# Side-chain swaps in a minibinder against a DUF2188 domain

A helical protein surface that mixes hydrocarbon side chains with acids, bases and amides poses a problem of balance. A binder must cover the nonpolar groups without stripping water from polar groups to which it offers no partner. The target here is a DUF2188 domain-containing protein from Bacillaceae, and the binder is a 63-residue minibinder.

Target sequence: MSWTKNDYPNSMKNLPEATRNKAIEIANALLDDQYDEGRAIAIATSQAEKMKNENQEMYHVVPHDDKWAIKKENSNEVDEIFTTKQEAMEKGHSLIKTEDVHLTIHRQDGTIERVQNQGS

Starting binder sequence: MSPAEMKRWIRLIAILYDLTLDLPDDEAIDLINDAMSDYDPGMSDEEFIAHFQEALRRVRARQ

The two are predicted to dock like this:
């Protein structure tokens, strides 16, 4: 039996949608081995919450030559280059909204200006 | 986390889950959550599992 975003355990109803979808994915993987449903749901919920808070993708808005770029923290390559900081920040804010990521915004000199996330 | 890293993470969770079937639910959940909070992407699967089995051995010794 597989859970979906439209048919999930009641215990997940108060999770944020992105967290709930990850919990469903983990729970389905565990249930494929036909183990205890309650234990699988509890572990899936806990791990999905930790993924959001501790293994969340970290994106950076950084100066790049005479322009600006978005890159992942653990990447040696930039993901996309923009003419202005404002354009890079707009893309970064879109990523926060859709992918539940942290965004670190740098100043022109490379120092950190601020960190943004999906606060509430 | 990339899709590949996420699939590896889920696979590791499933392995740890299978190793803890003999434990009470609350204890297994705590062990797995603790192990995954210490997850190091530079560590091999075998090394990670060995560290978990040592922690599991300590828990079983308390019973």
């Amino acid at each position: 039996m597989s859970w979906t975003k439209n048919d999930y355990p009641n215990s997940m109803k108060n999770l944020p949608e992105a967290t709930r979808n990850k919990a469903i994915e983990i729970a389905n993987a565990l249930l494929d081995d036909q183990y205890d449903e309650g234990r699988a749901i509890a572990i899936a919920t806990s791990q999905a919450e930790k993924m959001k808070n501790e293994n969340q993708e970290m994106y950076h808005v950084v100066p790049h030559d005479d322009k600006w770029a978005i890159k992942k923290e653990n990447s040696n390559e930039v993901d996309e280059i923009f003419t202005t900081k404002q354009e890079a920040m707009e893309k970064g804010h879109s990523l926060i909204k859709t992918e539940d990521v942290h965004l670190t915004i740098h100043r022109q000199d490379g120092t950190i200006e601020r960190v943004q996330n999906q606060g509430s | 986390m990339s899709p590949a890293e996420m699939k590896r993470w889920i696979r590791l969770i499933a392995i740890l889950y299978d190793l803890t079937l003999d434990l009470p639910d609350d204890e297994a959940i705590d062990l797995i959550n603790d192990a995954m909070s210490d997850y190091d992407p530079g560590m091999s699967d075998e090394e990670f599992i060995a560290h978990f089995q040592e922690a599991l051995r300590r828990v079983r010794a308390r019973q």

All structures, and all judgments of whether a swap strengthens, weakens or preserves binding, are computed rather than measured. Each candidate is made from the incumbent, the best design so far, and its swaps carry forward only if it takes the incumbent's place.

## The middle of binder helix 1

The first candidate, A14L+L21I, is best called neutral for predicted binding. It enlarges a nonpolar side chain in helix 1 and changes the branching of another in the loop. Neither it nor the starting design can be placed reliably on the target, so contacts offer no explanation. The starting design remains the incumbent.

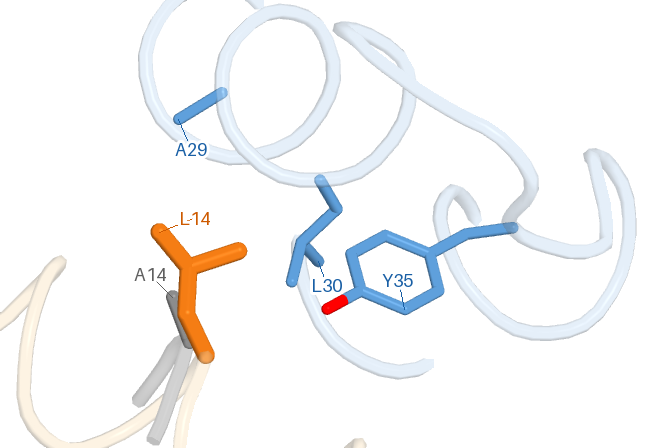
Binder swap A14L with target A29, L30 and Y35; in all close-ups the old side chain is gray, the new one orange and target residues blue. Throughout, dashed lines are the polar contacts of just the one model drawn; the text follows the consensus of the predictions, so the two can differ.

As a result of M6A+I13F, predicted affinity decreases. Helix 1 loses a flexible methionine and gains a rigid aromatic ring. The binding geometry is uncertain, and either swap could be responsible.

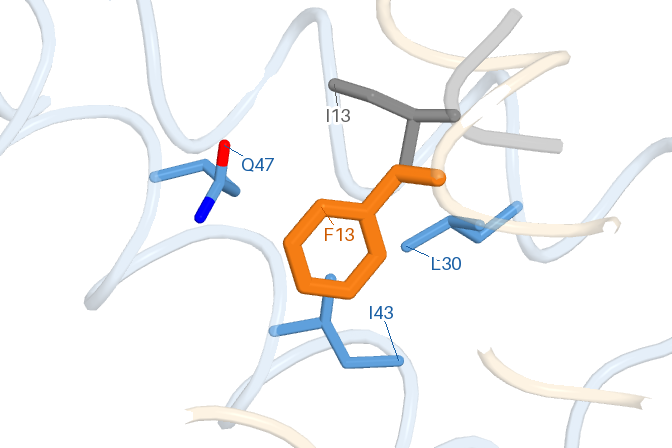
Binder swap I13F with target L30, I43 and Q47.

Affinity after I13N+A28Y is computed to be reduced. Asparagine is more polar than isoleucine and less suited to a helix, while tyrosine adds bulk to helix 2. Both are possible costs, but there are no dependable contacts to distinguish them.

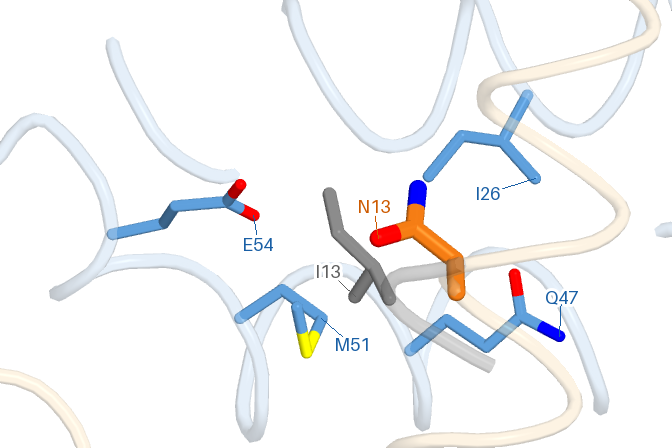
Binder swap I13N, with the old binder overlaid on the new pose, beside target I26, Q47, M51 and E54.

Once I13Y is introduced, binding is expected to decrease relative to the incumbent. This time the loss belongs to binder position 13 alone. A large ring may fit poorly in place of isoleucine, although the pose is too uncertain to show this.

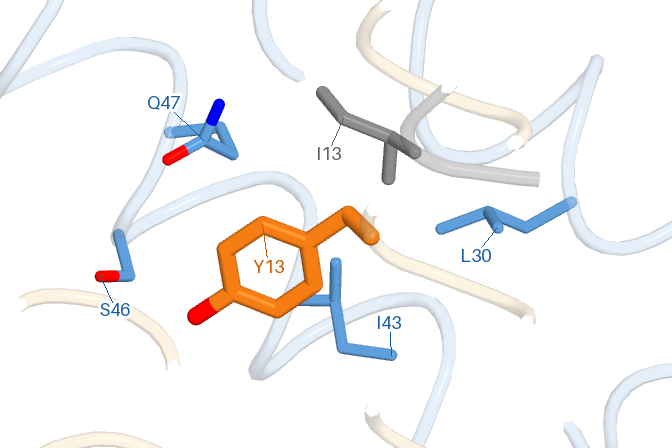
Binder swap I13Y with target L30, I43, S46 and Q47.

Modelling estimates that I10T+I13N diminishes binding. Both swaps make helix 1 more polar, again without a trustworthy pose. Taken together, the candidates so far suggest that position 13 prefers an aliphatic side chain to an aromatic or polar one, though only tyrosine has been tried alone.

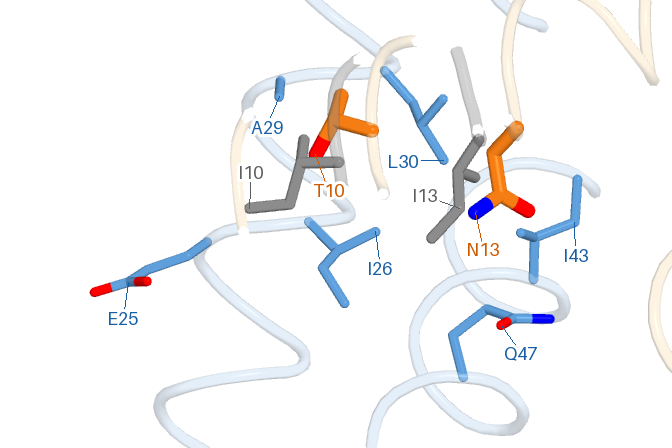
Binder swaps I10T+I13N with target E25, I26, A29, L30, I43 and Q47.

## The binder loop and its flanking helices

The binder with N33K matches the incumbent in predicted binding. Replacing a short amide in helix 2 with a long, positively charged side chain leaves the docking unresolved.

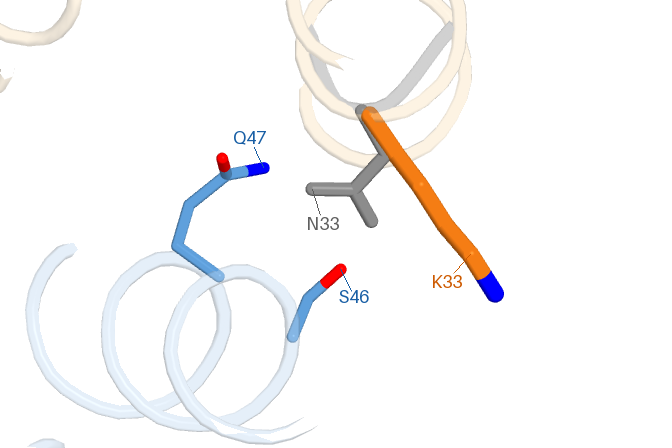
Binder swap N33K, with the old binder overlaid on the new pose, beside target S46 and Q47.

L21S counts as neutral for modelled binding. The loop exchanges a hydrophobic side chain for a small hydroxyl-bearing one at no evident cost. Tolerance says little about the interface, however, when neither design has a settled position on the target.

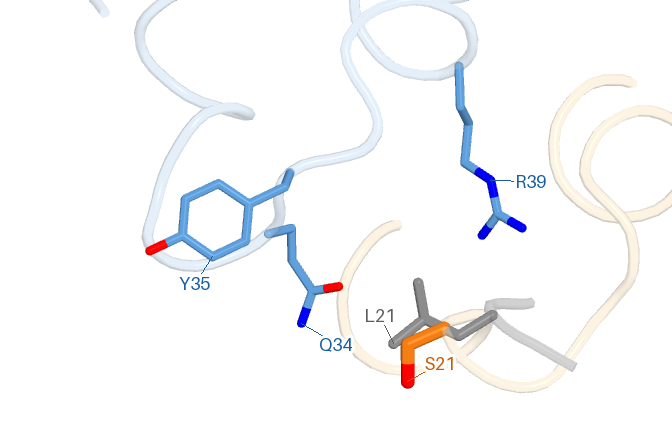
Binder swap L21S with target Q34, Y35 and R39.

As a result of L21F+N33L, computed affinity falls. Both swaps add nonpolar bulk, so extra hydrophobic surface is not automatically useful. No reliable contacts are available to explain the loss.

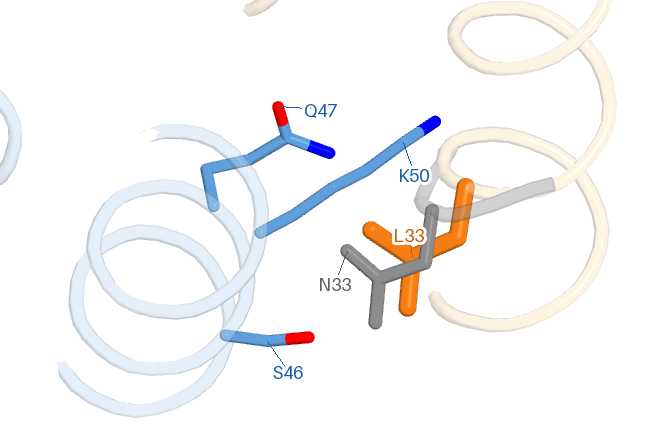
Binder swap N33L with target S46, Q47 and K50.

Predicted affinity after Y17W+I29L is essentially unchanged. Each swap preserves the character of its position, aromatic in helix 1 and aliphatic in helix 2. The complex remains poorly defined, and the starting design is still the incumbent.

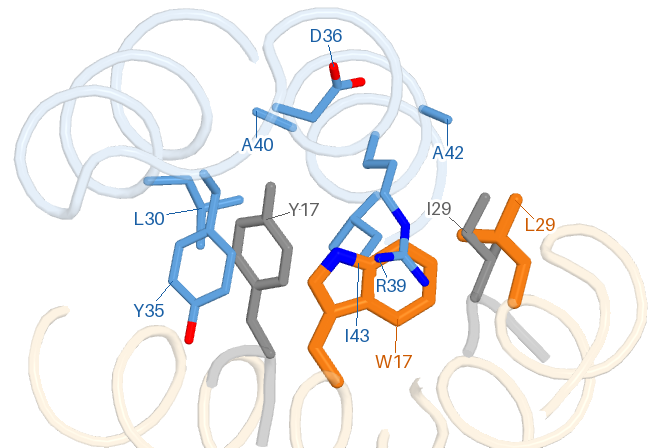
Binder swaps Y17W+I29L with target L30, Y35, D36, R39, A40, A42 and I43.

Once A14K+N33F is introduced, binding is expected to increase greatly. The candidate becomes the incumbent and, unlike its parent, adopts a well-defined pose. In helix 1, binder K14 lies against target A29, L30, D33 and Y35. It forms a salt bridge with D33, a hydrogen bond to the backbone of A29, and another through its own backbone to Y35. Lysine plausibly suits this patch because its hydrocarbon stem can cover nonpolar surface while its charged tip reaches an acid.

In helix 2, binder F33 rests against target S46 and K50, where a flat ring could cover the aliphatic part of the lysine. Each helix may thus gain an anchor, but the swaps arrive together and neither can be given the credit alone.

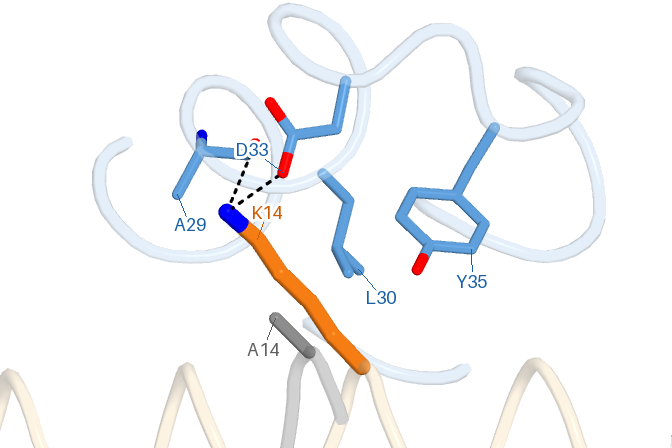
Binder swap A14K with target A29, L30, D33 and Y35.

Modelling estimates that I13V+L23V leaves binding about the same. Binder V13 touches target Q47 as isoleucine does, consistent with an aliphatic preference there. Binder position 23 loses its backbone hydrogen bond to target R39 and now only grazes that residue. New hydrogen bonds from binder T20 to target R39 and from binder W9 to target Q47 may compensate.

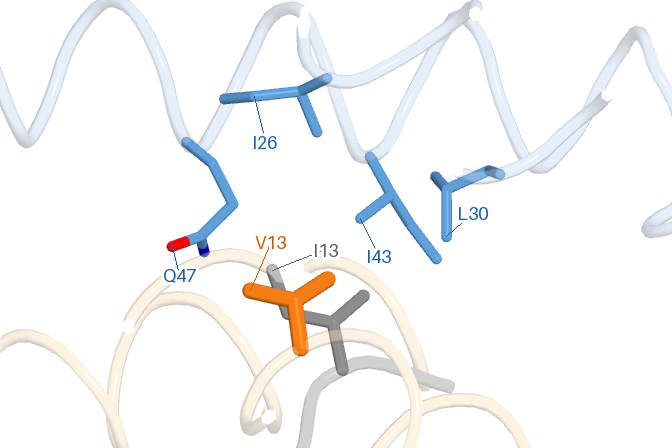
Binder swap I13V with target I26, L30, I43 and Q47.

## The face of binder helix 2

The binder with D25H+F33V is predicted to underperform the incumbent. Binder H25 stays against target R39 but lacks the aspartate's salt bridge, although it also removes a negative charge from beside target D36. Binder V33 still meets target S46 and K50, with a smaller side chain.

Elsewhere, binder I29 gains contact with target R39 and I43, binder I13 shifts from target Q47 to L30, and binder K14 loses its hydrogen bond to target A29. The missing salt bridge and the missing ring are both plausible causes of the decline.

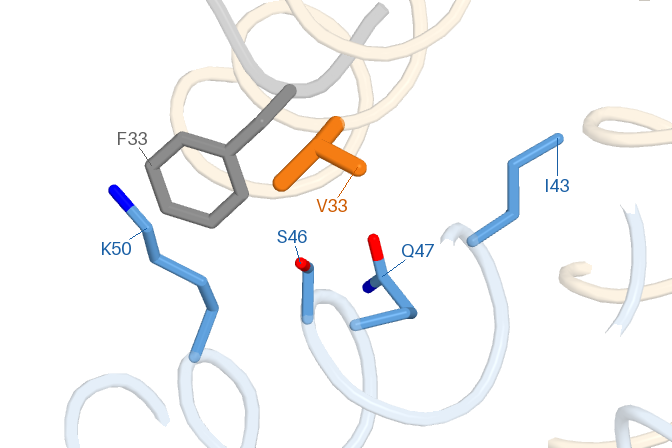
Binder swap F33V with target I43, S46, Q47 and K50.

A28Q+M36E is best described as neutral for predicted binding. Binder Q28 hydrogen-bonds to target R39, which alanine scarcely reaches. Binder E36 keeps the methionine's contact with target Q47 and adds a salt bridge to K50, but also approaches the negative charge of target E54. That repulsion, along with the loss of a hydrogen bond from binder Y17 to the backbone of target D36, may offset the new polar contacts.

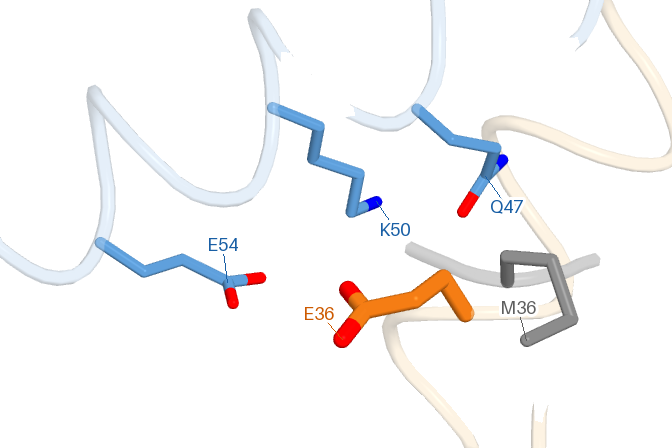
Binder swap M36E with target Q47, K50 and E54.

## The N terminus and the ends of the interface

With M1P, computed affinity holds. The binder's first residue trades contact with target M51 for contact with target K22, apparently an even exchange, and the incumbent stays.

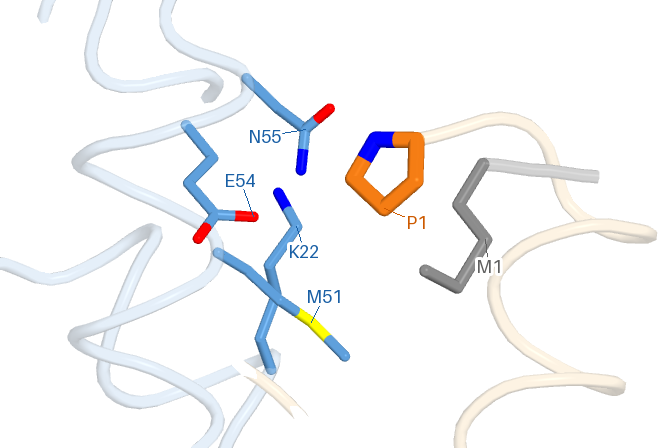
Binder swap M1P with target K22, M51, E54 and N55.

Predicted affinity after W9R is improved, and the swap is carried forward. In helix 1, binder W9 lies against target K50 and M51. Arginine keeps the M51 contact and forms a salt bridge with target E54. The likely advantage is that its stem still covers the methionine while its tip pairs with an acid, which tryptophan cannot do by charge.

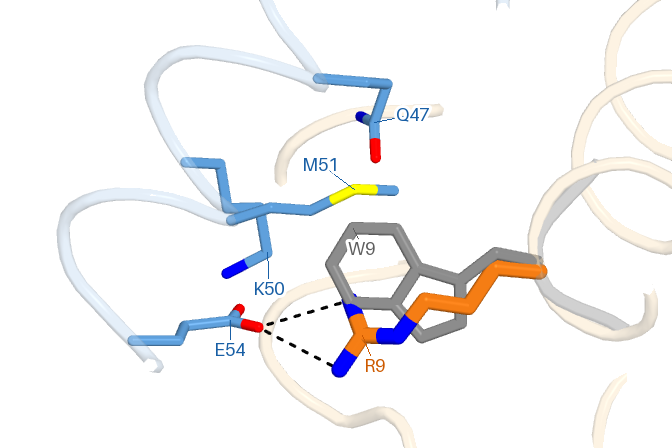
Binder swap W9R with target Q47, K50, M51 and E54.

When M1P is applied to this incumbent, binding is expected to stay level. Where methionine sits against target M51, proline only brushes M51 and N55, and binder K14 loses its packing against target A29. These losses appear to cost little, but the swap is not kept.

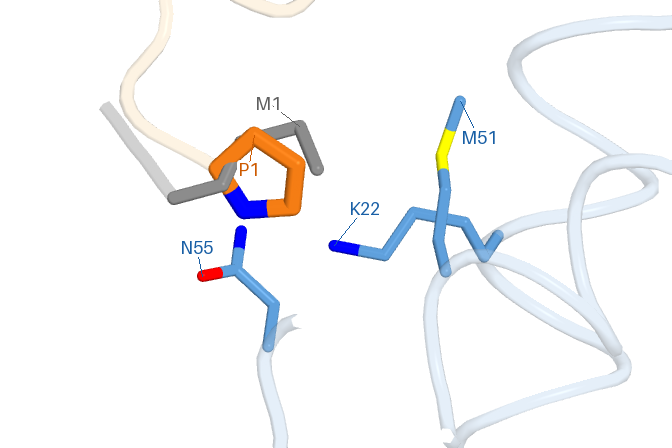
Binder swap M1P with target K22, M51 and N55.

Modelling estimates that M1P+Y17M boosts binding, making this candidate the incumbent. Binder P1 retains the contact with target M51. Before the swap, binder Y17 in helix 1 touches target Y35, R39, A40 and I43 and hydrogen-bonds to the backbone of D36. Methionine gives up that bond and A40, keeps the others, and reaches target L30. Binder I13 also gains target L30 and I43, while binder K14 loses its contacts with target A29 and binder M36 loses target K50.

Because M1P alone is neutral on the same incumbent, the gain points to Y17M, although the two may cooperate. A flexible side chain perhaps lets helix 1 settle onto target L30 and I43, which could be worth more than the lost hydrogen bonds.

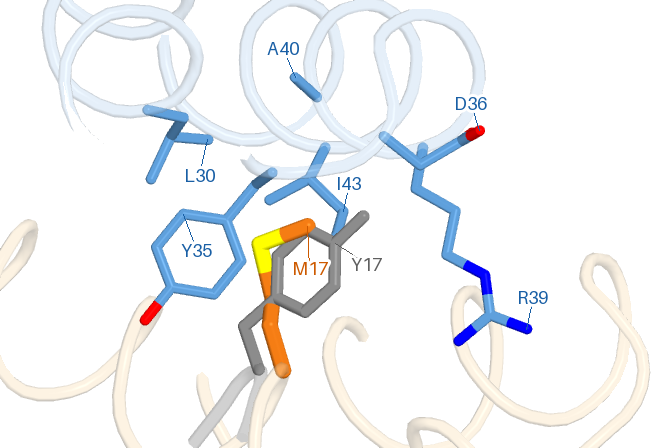
Binder swap Y17M with target L30, Y35, D36, R39, A40 and I43.

The binder with E5D+S37D matches the incumbent in computed binding and is not retained. Position 5 in helix 1 makes no persistent target contact with either acid, and position 37 in helix 2 only skims target K50 before and after. Binder P1 picks up target N55, and binder F33 picks up target A42 and I43, without evident benefit.

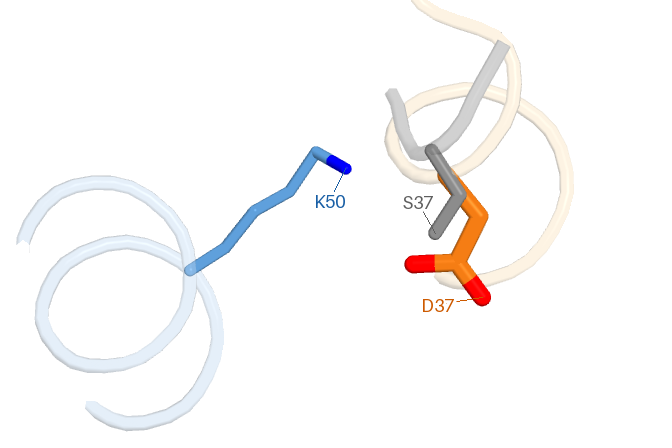
Binder swap S37D with target K50.

## The assembled interface

The best design overall carries M1P+W9R+A14K+Y17M+N33F. It is predicted to bind far better than the starting design, and its interface is modelled with confidence.

Final binder sequence: PSPAEMKRRIRLIKILMDLTLDLPDDEAIDLIFDAMSDYDPGMSDEEFIAHFQEALRRVRARQ

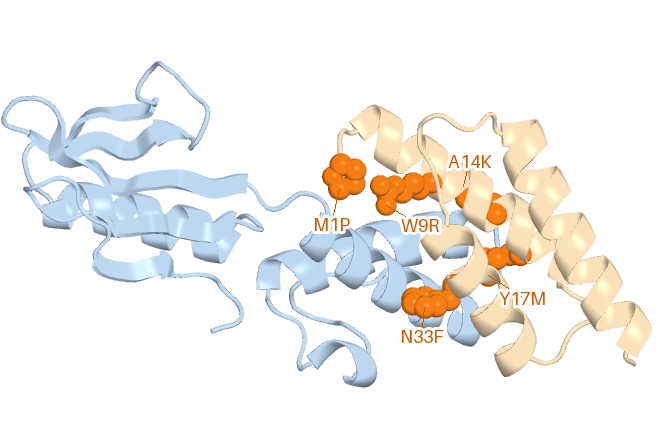
The whole final complex, with the target pale blue, the binder pale orange and side chains that differ from the start as orange spheres.

The predictions favor an aliphatic stripe along binder helix 1, where M6, I10, I13 and M17 together cover target I26, A29, L30, I43 and M51. Position 13 appears to want isoleucine or valine, and position 17 fares better with flexible methionine than with tyrosine. Long basic side chains border the stripe, pairing binder R9 with target E54 and binder K14 with target D33 while also covering nonpolar surface.

On helix 2, the favored design holds binder F33 against target S46 and pairs binder D25 with target R39, though the benefit of neither is isolated. Binder I29, I32 and M36 cover target A42, I43 and Q47, and the backbone of binder T20 and L23 hydrogen-bonds to target R39. Binder positions 1, 5 and 37 appear tolerant of the swaps tried.

The predictions disfavor candidates that put an aromatic ring or asparagine at binder position 13, or that give up D25 and F33 together. They show no net reward for the candidates that add an acid near target K50, which has the acidic E54 as a neighbour.